# Designing a minibinder against ribosomal protein uS19

A surface crowded with lysine and arginine poses a chemical problem: its long, flexible side chains are well served by water, and a binder has to offer them something worth the exchange. The site on small ribosomal subunit protein uS19 was such a surface, with histidines, a leucine and an aspartate among the positive charges. All structures and binding effects described here were predicted by computation, not measured.

Target sequence, possibly a single domain: MAEEVELRQQHYRGKTLEELQELSVREVAQFLPSRARRTVLRNFEKVEKFLQRCEKKWQRNKDVRTHLRDMVIMPKLVGKKIYVHNGKNFQEVNVTIEMIGHRLGEFAPTRGKVSHGKAGVGATRGTRAQKK

Starting binder, 93 residues: SKLLKKKLIQLLKDRLAKKLKRIVYKYGGGDNLDSFLAQIQEEDEDDVEDVVDELIEDYEEDMEDNPELARLFKKEVRKELRKFARKIKKVKQ

Each variant made one replacement in the best design so far and was compared with that design.

## The central patch and the loop between helices 2 and 3

When it came to E54D, predicted binding got far worse. In the binder's helix 3, Glu54 had formed a salt bridge with target Arg53, hydrogen-bonded to Thr66 and the backbone of His67, and rested against Thr66 and Leu68. Aspartate kept only the Arg53 and Leu68 contacts, and the shifted binder lost contacts with target His67 and Arg65 elsewhere. The charge was unchanged, so the shorter reach was the likely cause.

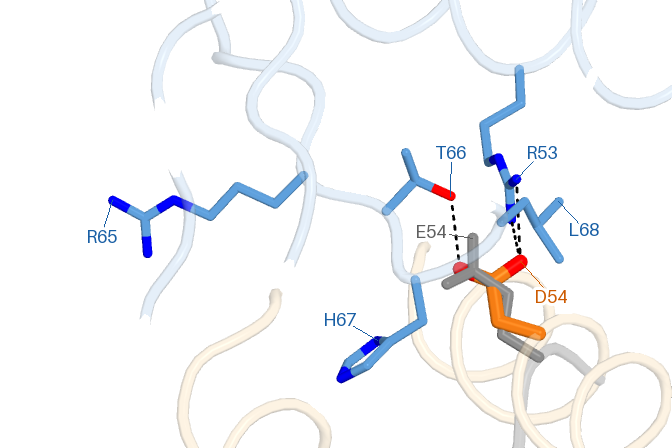
E54D near target Arg53, Thr66, His67 and Leu68, with the old side chain gray, the new one orange and target residues blue. Each close-up shows one of several predicted models, with close polar atoms joined by dashes; the text goes by what most predictions agree on, which may be fewer bonds.

The E43N variant was predicted to bind far less strongly than the best design so far. From the binder's loop, Glu43 had formed salt bridges with target Lys57 and Arg65. Neutral asparagine offered just a hydrogen bond to Lys57. The binder moved, and its Gln39 and Glu42 also let go of Arg65, suggesting that Glu43 helped position its neighbours.

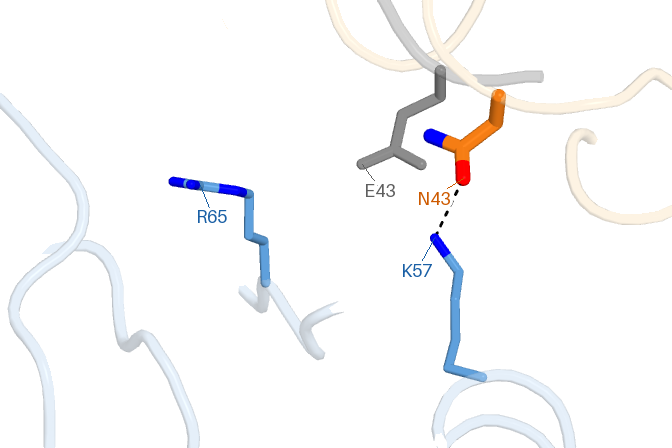
E43N beside target Lys57 and Arg65.

Put simply, E43D made the modelled binder stick less tightly. Aspartate kept the salt bridge to target Arg65 but lost the one to Lys57 as the pose shifted. The loss was smaller than with asparagine, so the charge probably helped, though the shorter side chain seemed unable to span both partners.

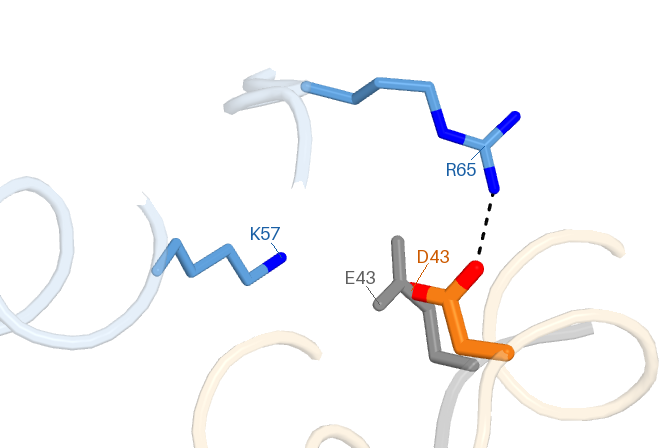
E43D with target Lys57 and Arg65.

In silico, the S35V variant's affinity declined sharply. Ser35, in the binder's helix 2, had hydrogen-bonded to target His67 and His85 while lying against the latter. Valine touched both rings but had no hydroxyl to bond with them. The displaced binder gained a hydrogen bond from Gln39 to His67 and lost Asn32's contact there. The histidines appeared to favor a small polar partner.

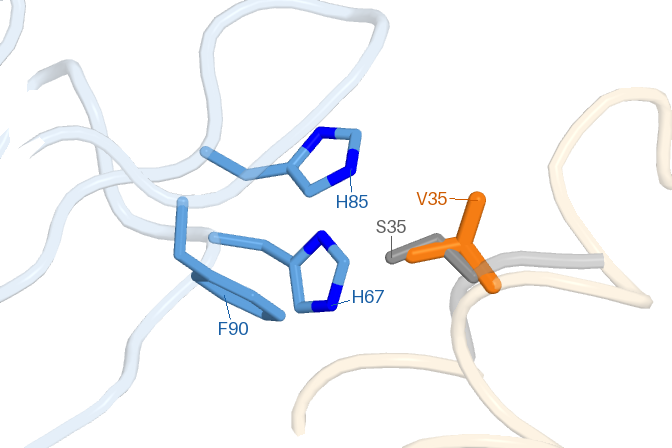
S35V among target His67, His85 and Phe90.

With E43Q, predicted binding got much worse. Glutamine matched glutamate's length, yet replaced the salt bridges to target Lys57 and Arg65 with only a hydrogen bond to Lys57. In the altered pose, binder Gln39 left the Arg65 backbone, and new contacts with target Phe90 and Lys62 did not compensate. Length without charge was apparently insufficient, and the starting design remained the best so far.

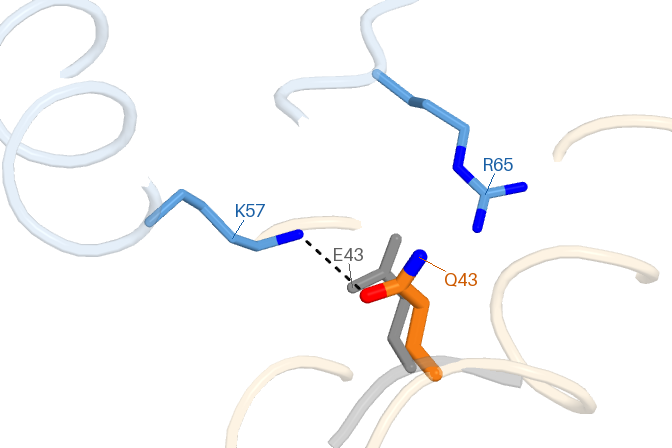
E43Q next to target Lys57 and Arg65.

## Along helix 3

The D50Q variant was expected to bind far less strongly than the best design so far. Binder Asp50 had lain against target Arg53 without a salt bridge. With glutamine, no reliable binding arrangement emerged, so there were no new contacts to interpret. Removing a negative charge from this basic neighbourhood was one possible cause.

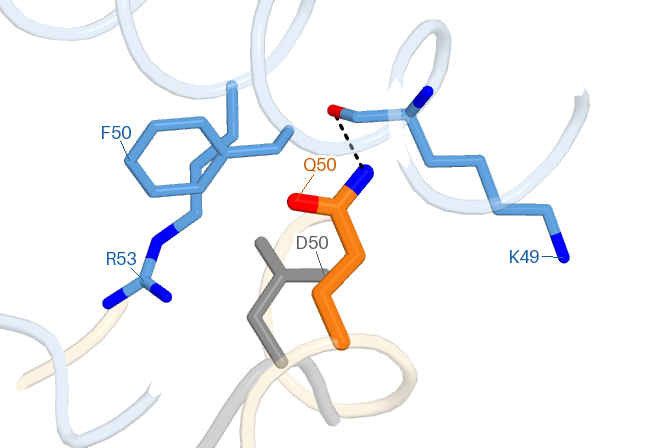
D50Q near target Lys49, Phe50 and Arg53.

D50S made the modelled binder stick much less tightly. Serine still touched target Arg53, although the pose changed, so the contacts did not explain the large loss. Since a small and a larger neutral residue had both fared badly, aspartate may have contributed through longer-range electrostatic attraction.

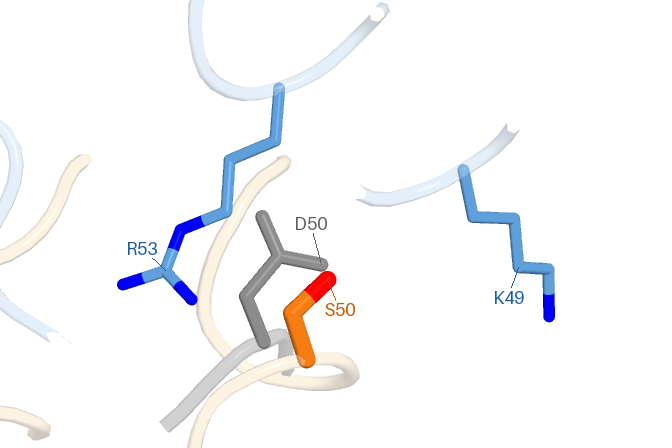
D50S with target Lys49 and Arg53.

In silico, the D62Q variant's affinity was on par with the best design so far. Binder Asp62 had only grazed target Arg128, and glutamine found no lasting partner. The pose shifted, bringing binder Arg78 near the like charge of target Lys49, but this peripheral acid seemed dispensable. The replacement was not kept.

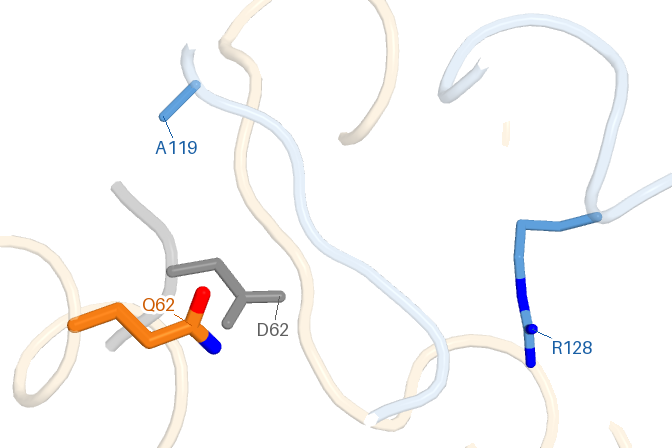
D62Q near target Ala119 and Arg128.

As for D50E, predicted binding got worse. Glutamate kept aspartate's contact with target Arg53 and even added a salt bridge to it, but the binder shifted. The loss was milder than with glutamine or serine, consistent with charge mattering here. The contacts did not show why aspartate did better; its shorter side chain may have fitted the original arrangement more easily.

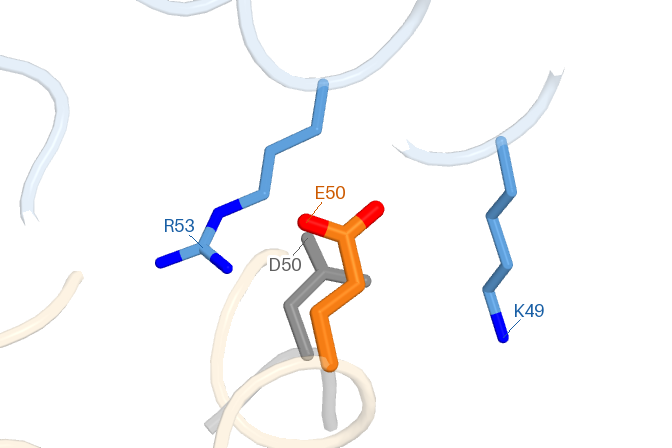
D50E beside target Lys49 and Arg53.

The E57Y variant was predicted to bind more strongly than the best design so far. Binder Glu57 had rested on target Lys46 and formed a salt bridge with it. Tyrosine gave up the bridge but, in an adjusted pose, lay against both Lys46 and Leu68. Covering the leucine and the lysine's hydrocarbon stem with a ring was plausibly worth more than the ion pair. E57Y was carried forward.

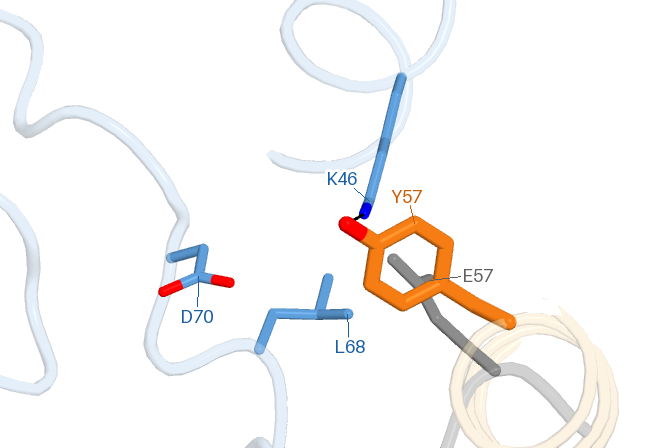
E57Y among target Lys46, Leu68 and Asp70.

## Helix 2 and its surroundings

Q39Y made the modelled binder stick less tightly. Gln39, in the binder's helix 2, had hydrogen-bonded to the backbone of target Arg65. Tyrosine preserved that bond, leaned on Arg65 and added a hydrogen bond to Arg53. However, the binder moved and its Glu43 lost the salt bridge to Arg65. The bulky ring probably disturbed more than it contributed.

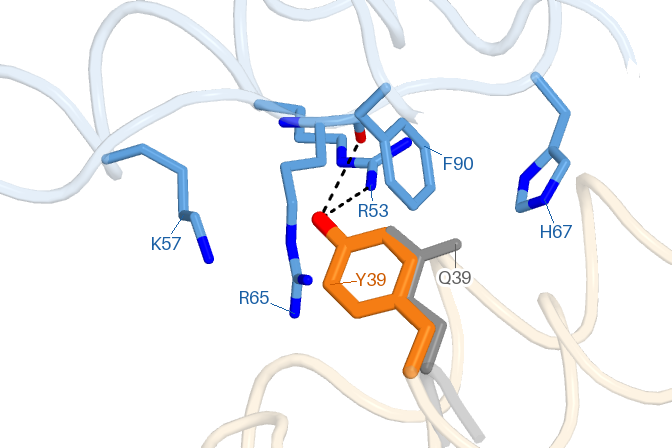
Q39Y with target Arg53, Lys57, Arg65, His67 and Phe90.

In silico, the E49S variant's affinity matched the best design so far. Neither glutamate nor serine at this position in the binder's helix 3 held a persistent contact with the target. An acid's value thus seemed to depend on its placement. The replacement was not adopted.

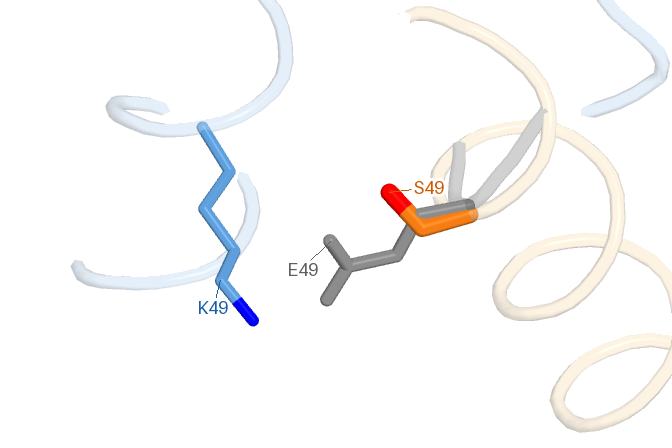
E49S near target Lys49.

When it came to F36L, predicted binding got worse. Phe36, in the binder's helix 2, had rested against target His67. Leucine did too, and binder Asn32 gained a hydrogen bond to target His85, so the contacts alone did not account for the decline. A flat aromatic ring may have suited the histidine better than a branched side chain.

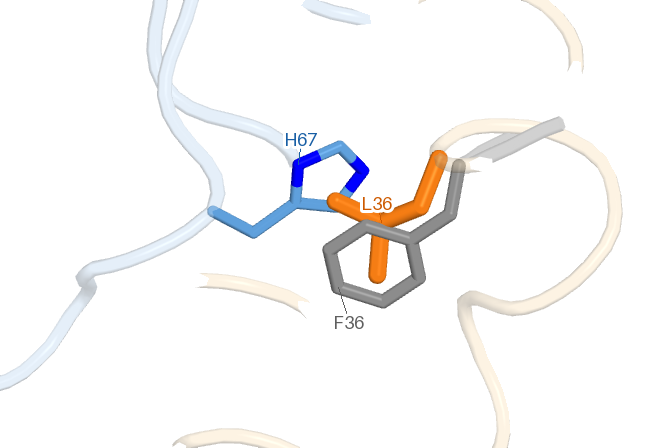
F36L against target His67.

The N32L variant was expected to bind about as strongly as the best design so far. In the binder's loop before helix 2, asparagine had touched target His67, whereas leucine touched Gly87. The exchange of one light contact for another suggested a tolerant edge position, and Asn32 stayed.

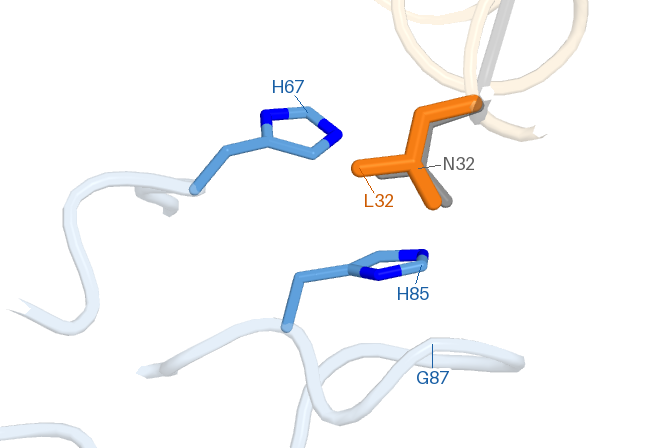
N32L near target His67, His85 and Gly87.

Put simply, E43L made the modelled binder stick far less tightly. Leucine could not reproduce the salt bridges from binder Glu43 to target Lys57 and Arg65, and no dependable complex was predicted. Like both amides, it removed the charge and brought a large loss, reinforcing the inference that this position needed an acid.

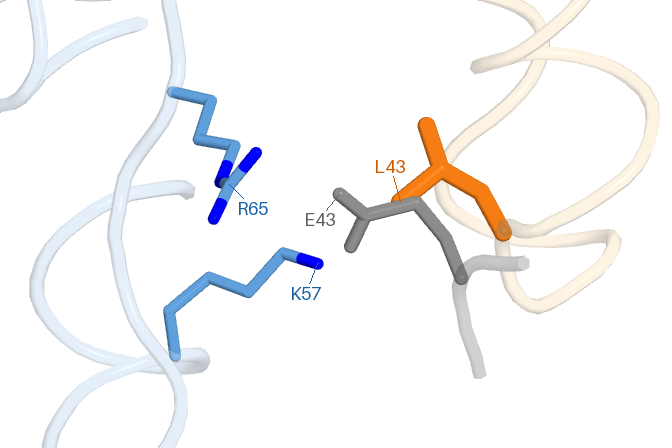
E43L with target Lys57 and Arg65.

## The ends of helix 3

In silico, the D46E variant's affinity improved over the best design so far. Near the start of the binder's helix 3, Asp46 had scarcely reached target Lys56. With some movement of the binder, glutamate lay along target Arg60 and formed a salt bridge with it. The extra methylene probably brought the charge within useful range. D46E was kept alongside E57Y.

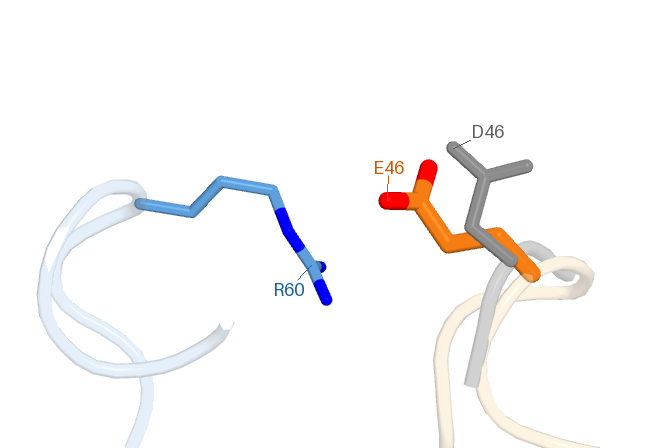
D46E beside target Arg60.

With E61K, predicted binding got better. Toward the other end of the helix, binder Glu61 had sat close to target Asp70, negative against negative. Lysine turned that pairing into a salt bridge. As the pose adjusted, binder Tyr57 also came to touch and hydrogen-bond to Asp70. Relief of repulsion and the new contacts may both have contributed. E61K joined the best design so far.

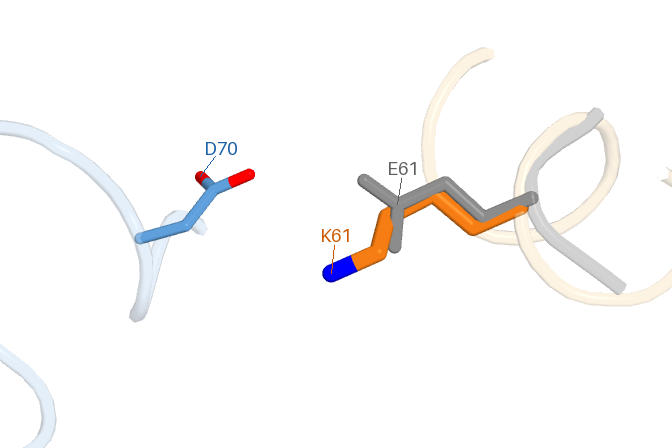
E61K next to target Asp70.

## Helix 1

The Y27F variant was predicted to bind about as strongly as the best design so far. Neither ring at this position in the binder's helix 1 kept steady contact with the target. Although the pose shifted, the hydroxyl appeared to matter little, and the replacement was not retained.

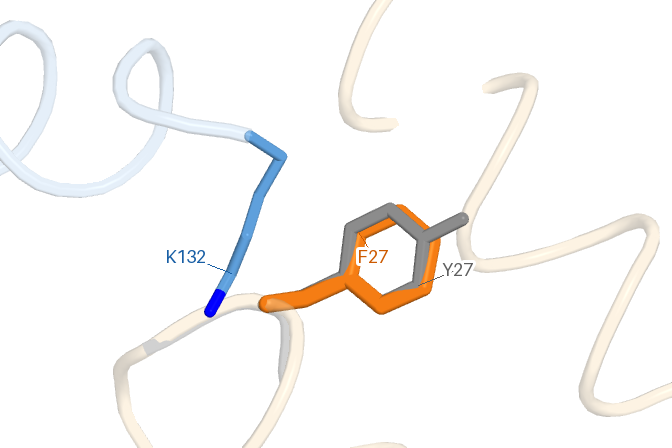
Y27F near target Lys132, with the old binder laid onto the new pose.

Y25E left the modelled binder sticking much as before. Binder Tyr25 had no stable partner on the target, and glutamate acquired none despite a change in pose. Negative charge added away from the interface seemed to bring no benefit, so Tyr25 stayed.

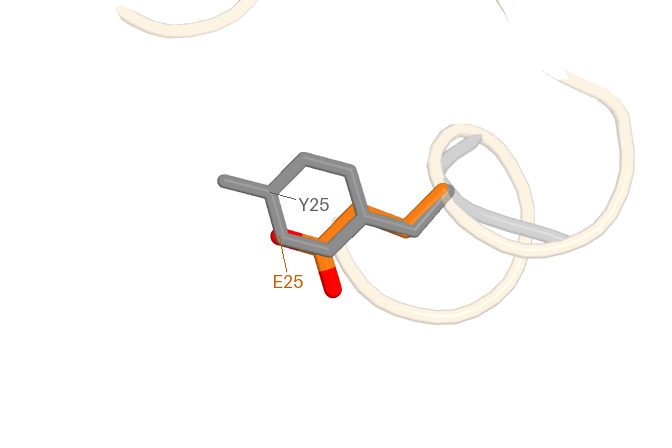
Y25E, with the old binder laid onto the new pose and no target residue close enough to be drawn.

## The assembled interface

The best design overall carried D46E/E57Y/E61K, all in helix 3. It was predicted to bind far better than the starting design, and its interface was modelled with confidence.

Final binder: SKLLKKKLIQLLKDRLAKKLKRIVYKYGGGDNLDSFLAQIQEEDEEDVEDVVDELIYDYEKDMEDNPELARLFKKEVRKELRKFARKIKKVKQ

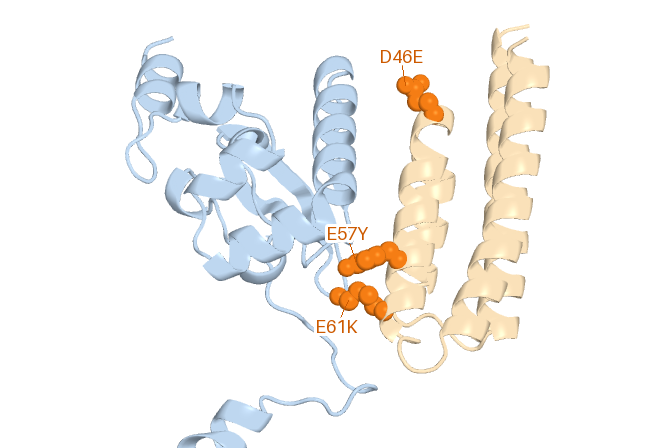
The whole final complex, with the target pale blue, the binder pale orange and the side chains that differ from the start shown as orange spheres.

## What this target wants from a binder

The predictions favored acids of the right length at particular places. Binder Glu43 spanned target Lys57 and Arg65, binder Glu54 joined target Arg53 to the Thr66–Leu68 stretch, and binder Glu46 reached target Arg60. At binder position 50, against target Arg53, the shorter aspartate was preferred. Binder Glu42, Asp44, Asp47 and Asp53 supplied further salt bridges but were never varied.

Elsewhere the predictions favored different chemistry: the small hydroxyl side chain of binder Ser35 at target His67 and His85, the ring of binder Phe36 on His67, and the slender Gln39 at the Arg65 backbone. Binder Tyr57 covered target Lys46 and Leu68, while binder Lys61 complemented target Asp70.

The modelled outcomes argued against neutralizing binder positions 43 or 50, shortening 43 or 54, removing the hydroxyl at 35 or the ring at 36, putting a bulky ring at 39, and facing target Asp70 with an acid. The replacements tried at binder positions 25, 27, 32, 49 and 62 made little predicted difference.